Tuning a nanobody against a Leptospira protein

The target is ABC-three component system middle component 6, from Leptospira meyeri.

Target sequence: MIMPSKVIKPKDSLVNIGHSIIQILITESRSIDELLEILQNGSLSIDLEKLYLTLNFLFQIDLIEIEDETQKIILKQPQI

Starting nanobody, numbered sequentially along the chain: QVQLVESGGALVQPGGSLRLSCAASGFTFIIFHVRWYRQAPGKEREWVAGMNLVKGSTSYEDSVKGRFTISRDDARNTVYLQMNSLKPEDTAVYYCNVFPYPHYWGQGTQVTVSS

Computed backbone of the complex, before any changes:
Amino acid sequence: MIMPSKVIKPKDSLVNIGHSIIQILITESRSIDELLEILQNGSLSIDLEKLYLTLNFLFQIDLIEIEDETQKIILKQPQI
Amino acid sequence: QVQLVESGGALVQPGGSLRLSCAASGFTFIIFHVRWYRQAPGKEREWVAGMNLVKGSTSYEDSVKGRFTISRDDARNTVYLQMNSLKPEDTAVYYCNVFPYPHYWGQGTQVTVSS
């Protein structure tokens, strides 16, 4: 997706992290700690700040939800 | 540092009502989900209710559905749990918990429904 903006770099970083989170969650729900570990093993430098910002964005666009009993993060799609 | 302060717990008779408050402070990131848990003596902490702060949708554990209601006061940055028709089995310490900070817990607030 192309974003027409002078400050594309920060948004590109969050979009890339968001894509990686979605790919992880397609296979299995994960805790925040599990997501951070998986992302740090497979991506450039990522910290809790970037993870929290990305999760907030995914939550705001209704792509993820919190599992009530486990506190794991769930991808709301695949009904499409 | 994120701090969670629960309040409003009291001793009440069966059938009574209480309103619990959850005040969060010291957070750097937007809170996007609030959850209420409770823990009775000798039992595991169990989920009671949750609220999606972005969409406003709520969810409840079956045994409290229809009796408990989550609400919020944006002006006070506070989330509430209204508890009606209280039963002895509702006796517990109640905790709030928030995302993105799932590891932060306060001391909780004691709710006792008299026998």
């Amino acid at each position: 997706m192309i974003m027409p903006s002078k400050v594309i770099k920060p948004k590109d970083s969050l979009v890339n992290i968001g894509h990686s989170i979605i790919q992880i969650l397609i296979t299995e729900s994960r805790s925040i700690d599990e997501l951070l570990e998986i992302l740090q093993n497979g991506s450039l430098s990522i910290d809790l700040e970037k993870l929290y910002l990305t999760l907030n964005f995914l939550f705001q666009i209704d792509l993820i939800e919190i599992e009530d009993e486990t506190q794991k993060i769930i991808l709301k799609q695949p009904q499409i | 540092q994120v701090q969670l302060v629960e309040s409003g717990g009291a001793l009440v008779q069966p059938g009574g009502s209480l309103r619990l408050s959850c005040a969060a402070s010291g957070f750097t990131f937007i809170i996007f989900h609030v959850r209420w848990y409770r823990q009775a003596p000798g039992k595991e902490r169990e989920w009671v209710a949750g609220m999606n702060l972005v969409k406003g949708s709520t969810s409840y554990e079956d045994s409290v559905k229809g009796r408990f209601t989550i609400s919020r006061d944006d002006a006070r940055n506070t989330v509430y749990l209204q508890m009606n028709s209280l039963k002895p089995e509702d006796t517990a310490v109640y905790y709030c918990n928030v995302f993105p900070y799932p590891h932060y817990w306060g001391q909780g607030t004691q709710v006792t429904v008299s026998s």

All structures and outcomes here are computed predictions rather than measurements, and real binding may differ.

Carrying H33Y, the binder is predicted to attach to the target less firmly. Its H33, in the CDR1 loop, rests against target F59 and I66. The larger tyrosine leaves the binder without a reliable placement, so the cause is unclear, and the starting design remains the running best.

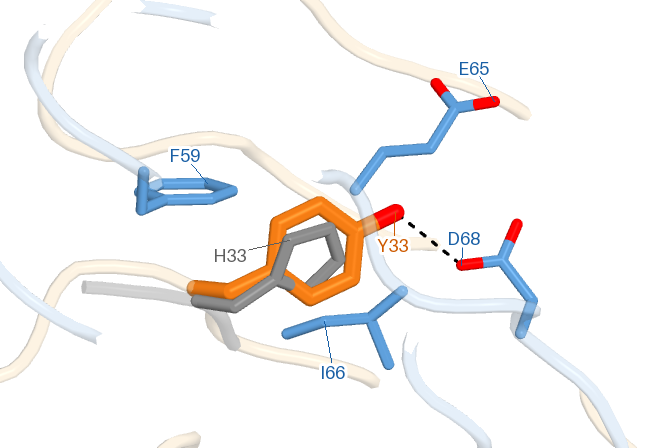
H33Y, with the old side chain in gray, the new one in orange, and target F59, E65, I66 and D68 in blue. Throughout, dashed lines are the polar contacts of just the one model drawn; the text counts only contacts that most of the models share.

In the P102G variant, the predicted bond with the target is weaker than in the running best. The binder's P102, in CDR3, lies against target I32, and the glycine version finds no convincing fit. Losing the proline ring may cost both a nonpolar contact and loop stiffness. Proline stays.

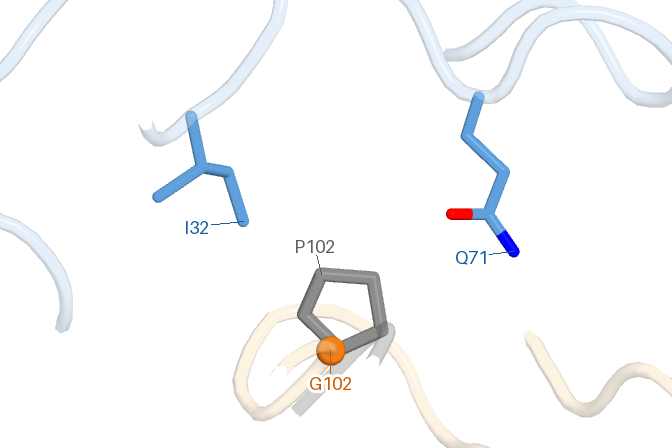
P102G beside target I32 and Q71.

F29E/R35H/N97F vs. the running best: weaker predicted binding. In the binder's CDR1, F29 touches target E49, Y52 and L53, while R35 hydrogen-bonds to the target backbone at E67 and D68. In CDR3, N97 hydrogen-bonds to target Q71. The new design's position is uncertain, no single swap can be blamed, and all are dropped.

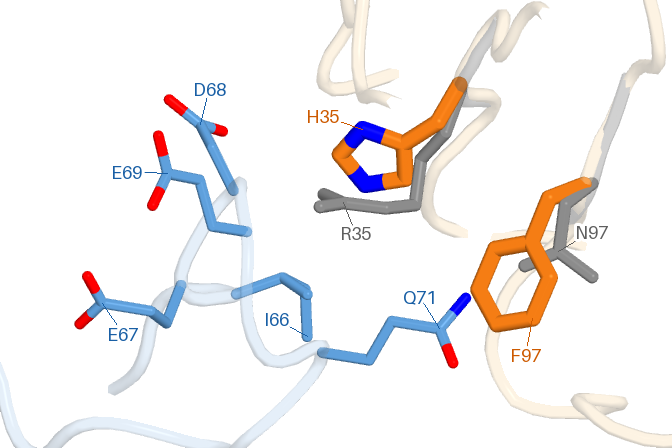
R35H and N97F, laid onto the earlier design's pose, near target E67, D68 and Q71.

With S57R, the binder is expected to attach more firmly. The CDR2 serine has no consistent partner, whereas the arginine sits near target K76, another positive charge. Binder K55 meanwhile ceases to be close to that lysine. Trading one possible repulsion for another does not explain the gain, but this design becomes the running best.

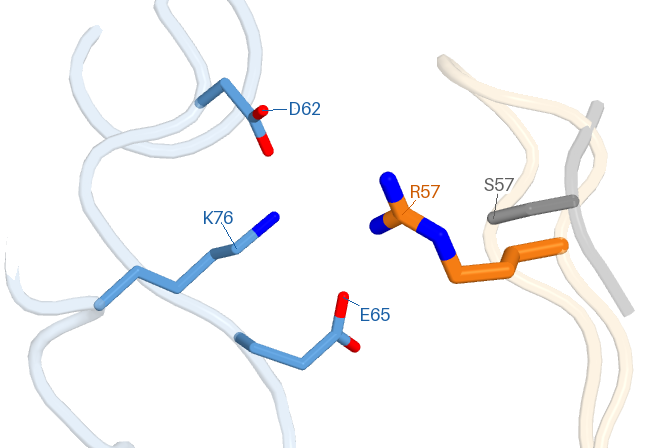
S57R with target D62, E65 and K76.

In the F29R variant, the modelled bond is weaker than in the running best. The binder gives up the ring that lies against target E49, Y52 and L53, and cannot be placed with confidence. Arginine could in principle pair with the glutamate, but probably suits the tyrosine and leucine poorly. The swap is discarded.

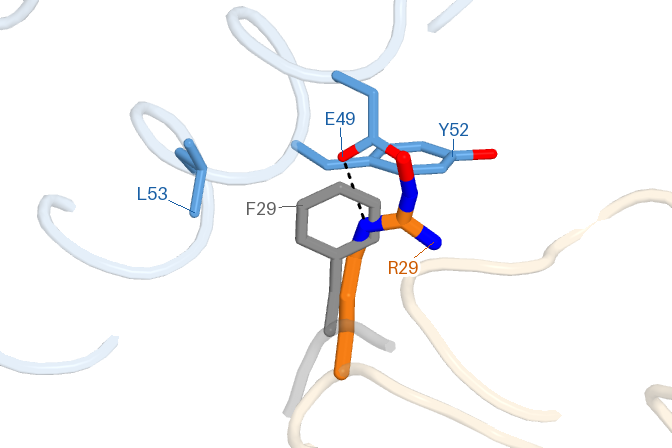
F29R with target E49, Y52 and L53.

R57E/S59K/P100L against the running best: weaker computed binding. These swaps reverse the binder's charge near target K76, replace a CDR2 serine that hydrogen-bonds to target D68, and remove a CDR3 proline touching target Y52. The new charges look complementary, yet no dependable arrangement emerges to show what goes amiss. None is kept.

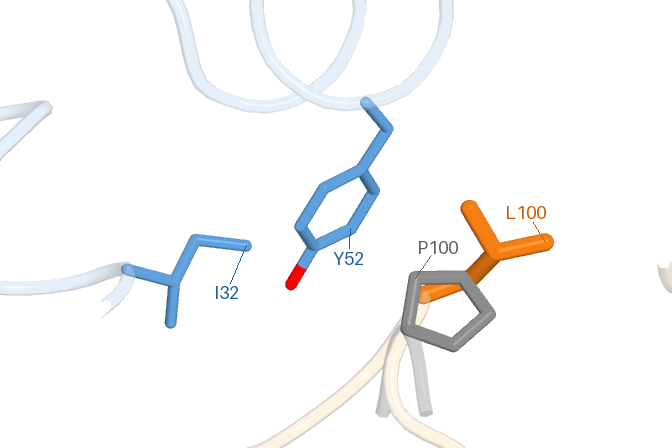
P100L near target I32 and Y52.

Carrying F29S/I30S/V54R, the binder is predicted to attach far less firmly. Beforehand, its F29 covers target E49, Y52 and L53, its I30 grazes target N56 and Q60, and its V54, in CDR2, meets target F59. Losing so much nonpolar surface may be the problem, though the new geometry is unresolved. The running best stands.

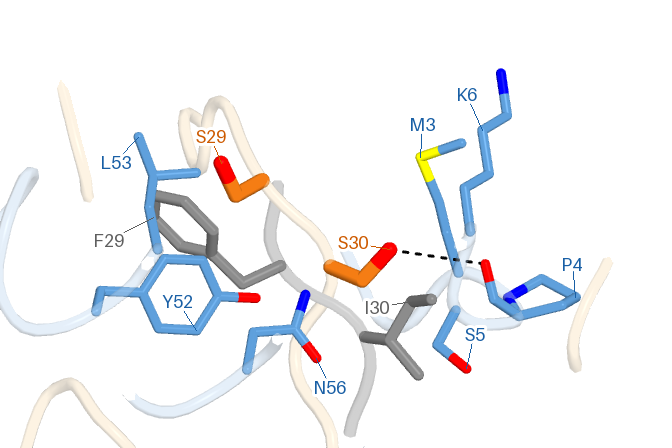
F29S and I30S, with target residues including Y52, L53 and N56.

In the F29V variant, the bond is expected to be weaker than in the running best. Valine is still nonpolar, but may cover target E49, Y52 and L53 less well than phenylalanine. No trustworthy structure is available to check this, and the design is set aside.

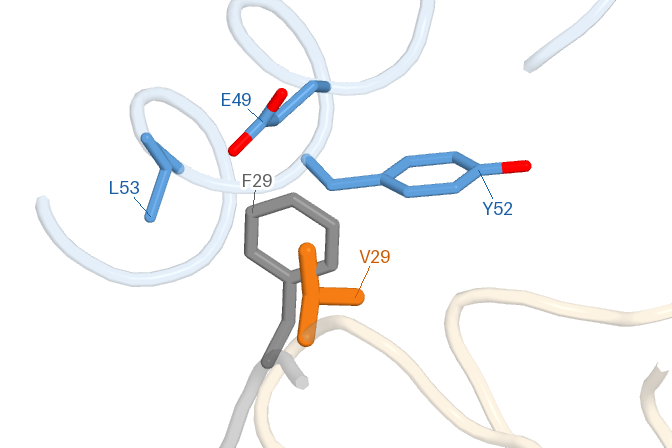
F29V beside target E49, Y52 and L53.

F29V/I30S/F99M vs. the running best: far stronger predicted binding. Binder V29 keeps target Y52 and L53 but lets go of E49. Binder S30 forms a backbone hydrogen bond with target N56, which isoleucine only brushed. In CDR3, M99 meets target I32, I66 and Q71, as phenylalanine did. Elsewhere, the binder's framework Y37 loses target Q71, and its R57 is no longer near target K76.

Since F29V alone does worse, the gain presumably depends on one or both companion swaps. A smaller serine or a more flexible methionine might help the loops settle, but neither is tested alone. All three carry forward.

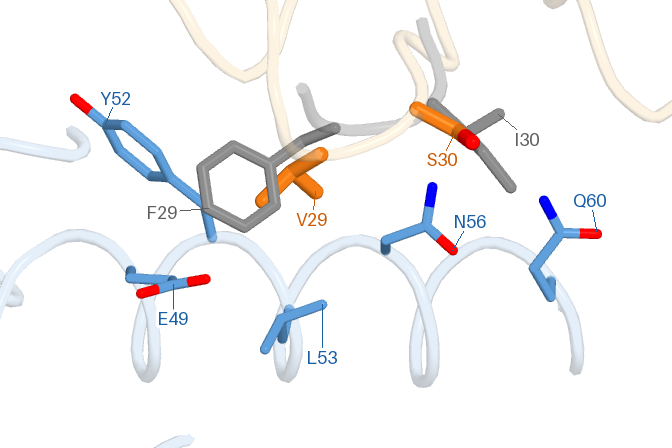
F29V and I30S with target E49, Y52, L53, N56 and Q60.

With F32Y, the binder is expected to hold on far less firmly. Its CDR1 residue F32 nestles among target L55, N56, F59 and I66, and tyrosine loses the L55 contact. Binder M99 also leaves target Q71, although binder Y37 regains its hydrogen bond there. The added hydroxyl probably fits badly in this largely nonpolar site, so phenylalanine stays.

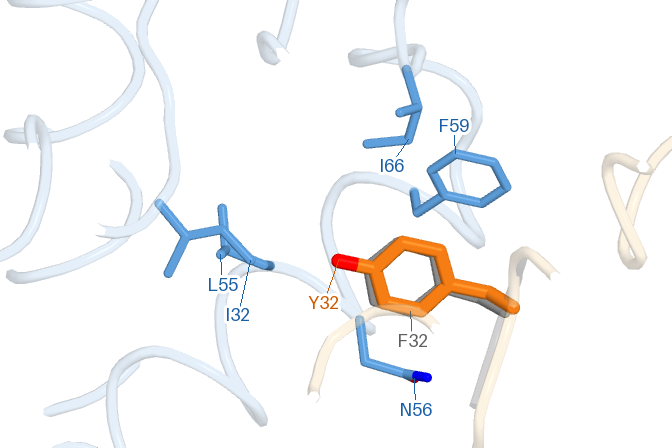
F32Y among target I32, L55, N56, F59 and I66.

In the M99L variant, the predicted bond is about as strong as in the running best. Methionine reaches target I32, I66 and Q71, while the shorter leucine reaches only I66. Binder R35 shifts from target D68 to a hydrogen bond with Q71, which framework W47 now touches too, and binder F32 loses target I66. Gains and losses may cancel, and methionine is retained.

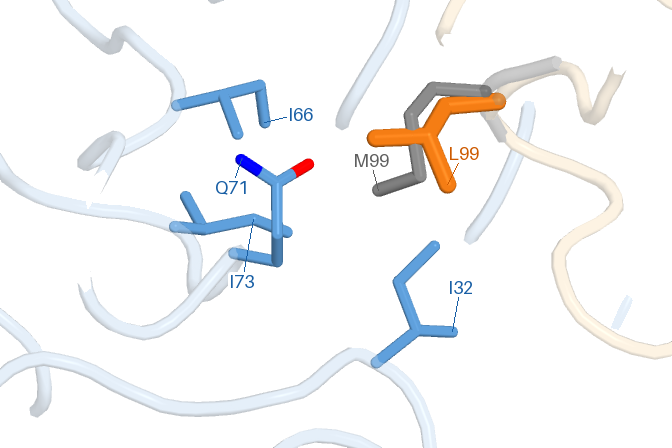
M99L with target I32, I66, Q71 and I73.

H33R/R35L/Y101F against the running best: far weaker modelled binding. The binder gains a charge where its histidine met target F59 and I66, loses the arginine bonded to the target backbone at E67 and D68, and drops a hydroxyl from the CDR3 ring touching target Y52. With no credible placement, these effects cannot be separated. All are left behind.

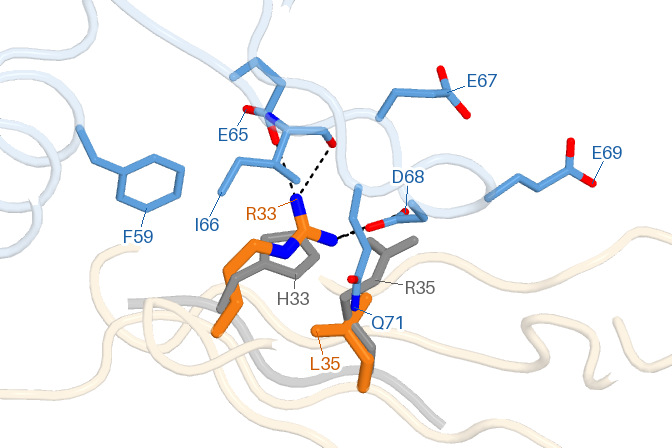
H33R and R35L near target F59, I66, E67, D68 and Q71.

Carrying H33Y, the current binder is predicted to attach more firmly. Histidine touches target F59 and I66, while tyrosine keeps I66 and hydrogen-bonds to target Q71. Binder R35 leaves target D68 to hydrogen-bond to Q71 as well, and binder W47 rests against that same glutamine. Binder M99 gains target I73, while binder F32 loses target I66.

The same swap did worse in the starting design, so the intervening changes may let the tyrosine hydroxyl reach a partner. This time it joins the running best.

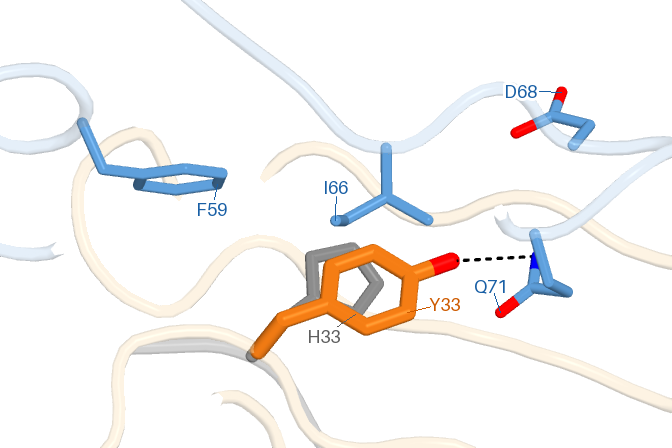
H33Y with target F59, I66, D68 and Q71.

In the R35P variant, the computed bond is far weaker than in the running best. Proline still touches target Q71 but cannot donate arginine's hydrogen bond. Binder Y33 and W47 lose that glutamine too, and binder M99 loses target I66. New hydrogen bonds, from binder Y33 to target D68 and binder Y37 to target Q71, apparently fail to compensate. Proline may also strain the backbone, and arginine stays.

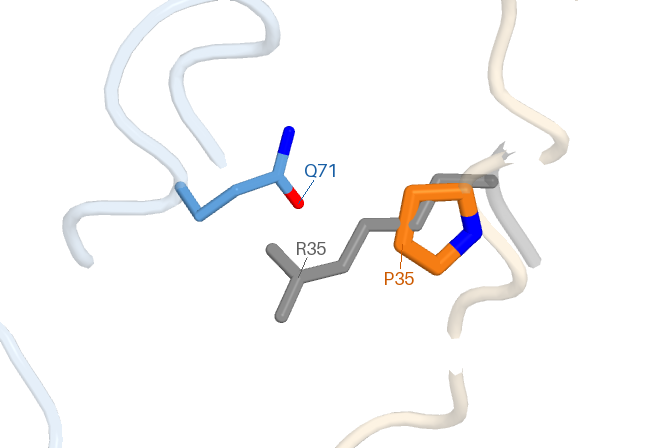
R35P beside target Q71.

P100F vs. the running best: far weaker predicted binding. The proline leans on target Y52, whereas phenylalanine reaches target L55, N56, F59, I66 and I73 and makes a backbone hydrogen bond with N56. However, binder V29 loses target Y52 and L53, and binder S30 loses its bond to target N56. The large ring seems to gain its contacts at CDR1's expense, and it is not kept.

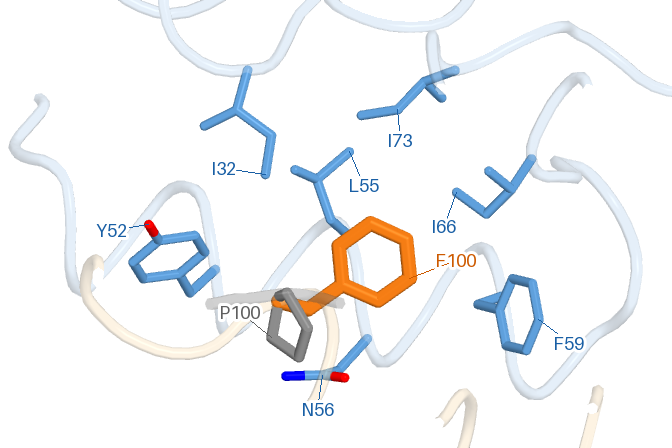
P100F among target Y52, L55, N56, F59, I66 and I73.

With V54I, the binder is expected to attach about as firmly as before. Both side chains lie against target F59 and Q60, so the extra carbon seems tolerated without adding anything. Valine remains.

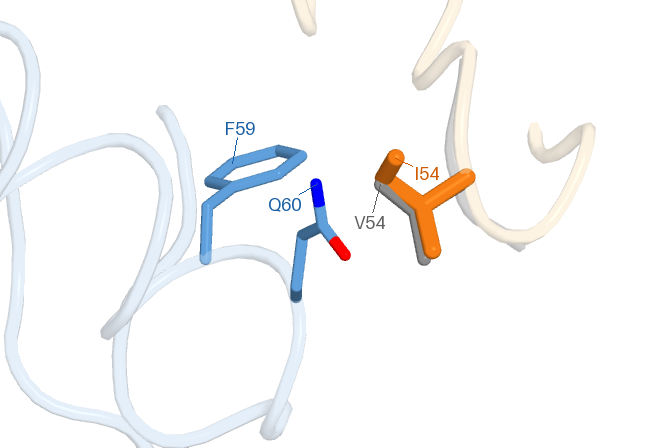
V54I beside target F59 and Q60.

In the N52L variant, the predicted bond is weaker than in the running best. Either residue at this CDR2 position touches target F59. With leucine, binder Y33 gains packing against target Q71, but binder V54, V29 and S30 lose target F59, L53 and N56, respectively. Leucine might seem a natural partner for an aromatic ring, yet it appears to nudge the wider interface out of place. Asparagine stays.

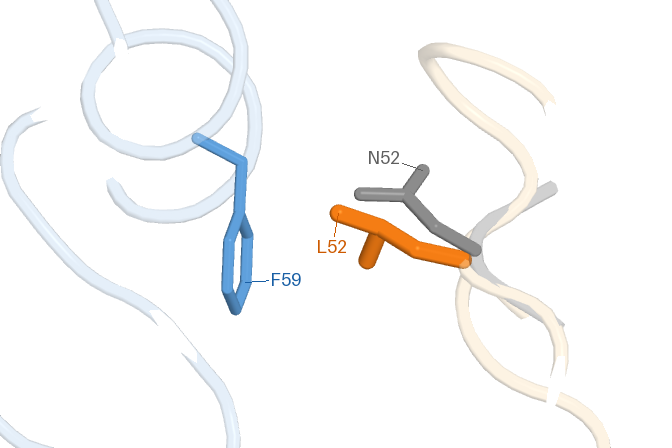
N52L beside target F59, with the old binder laid onto the new pose.

The best design overall carries F29V/I30S/H33Y/S57R/F99M. It is predicted to bind far better than the start, with a confidently modelled interface.

Final sequence: QVQLVESGGALVQPGGSLRLSCAASGFTVSIFYVRWYRQAPGKEREWVAGMNLVKGRTSYEDSVKGRFTISRDDARNTVYLQMNSLKPEDTAVYYCNVMPYPHYWGQGTQVTVSS

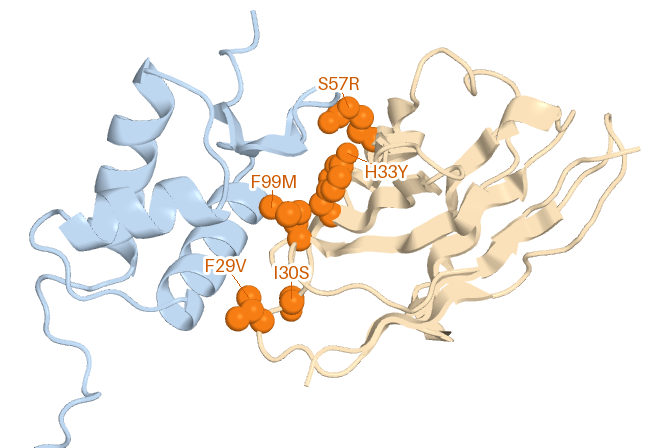
The final complex, with the target in pale blue, the binder in pale orange, and side chains that differ from the start as orange spheres.

The predictions favor a binder with closely fitted nonpolar contacts. That means phenylalanine at binder position 32 against target L55, N56 and F59, and methionine at 99 against target I32, I66 and I73, with leucine doing about as well when tried. Valine or isoleucine suits binder position 54, alongside asparagine at 52. Binder V29, P100 and Y101 gather around target Y52, and binder P102 covers target I32, though the valine is favored only in company with I30S/F99M.

Around these contacts, the predictions favor polar partners. Binder Y33 and R35 hydrogen-bond to target Q71, with binder W47 packed alongside. Binder S30 bonds to target N56, and binder H103 to target D33. Target D68 takes a hydrogen bond from binder S59 and a salt bridge from binder R57, which also reaches the backbone of target I66.

In the binder, the predictions argue against a charge at 29, a hydroxyl on the ring at 32, proline at 35, leucine at 52, a bulky ring at 100 and glycine at 102. They also favor judging each swap in context, since a residue can gain contacts while the design loses, and a swap that hurts one design can help another.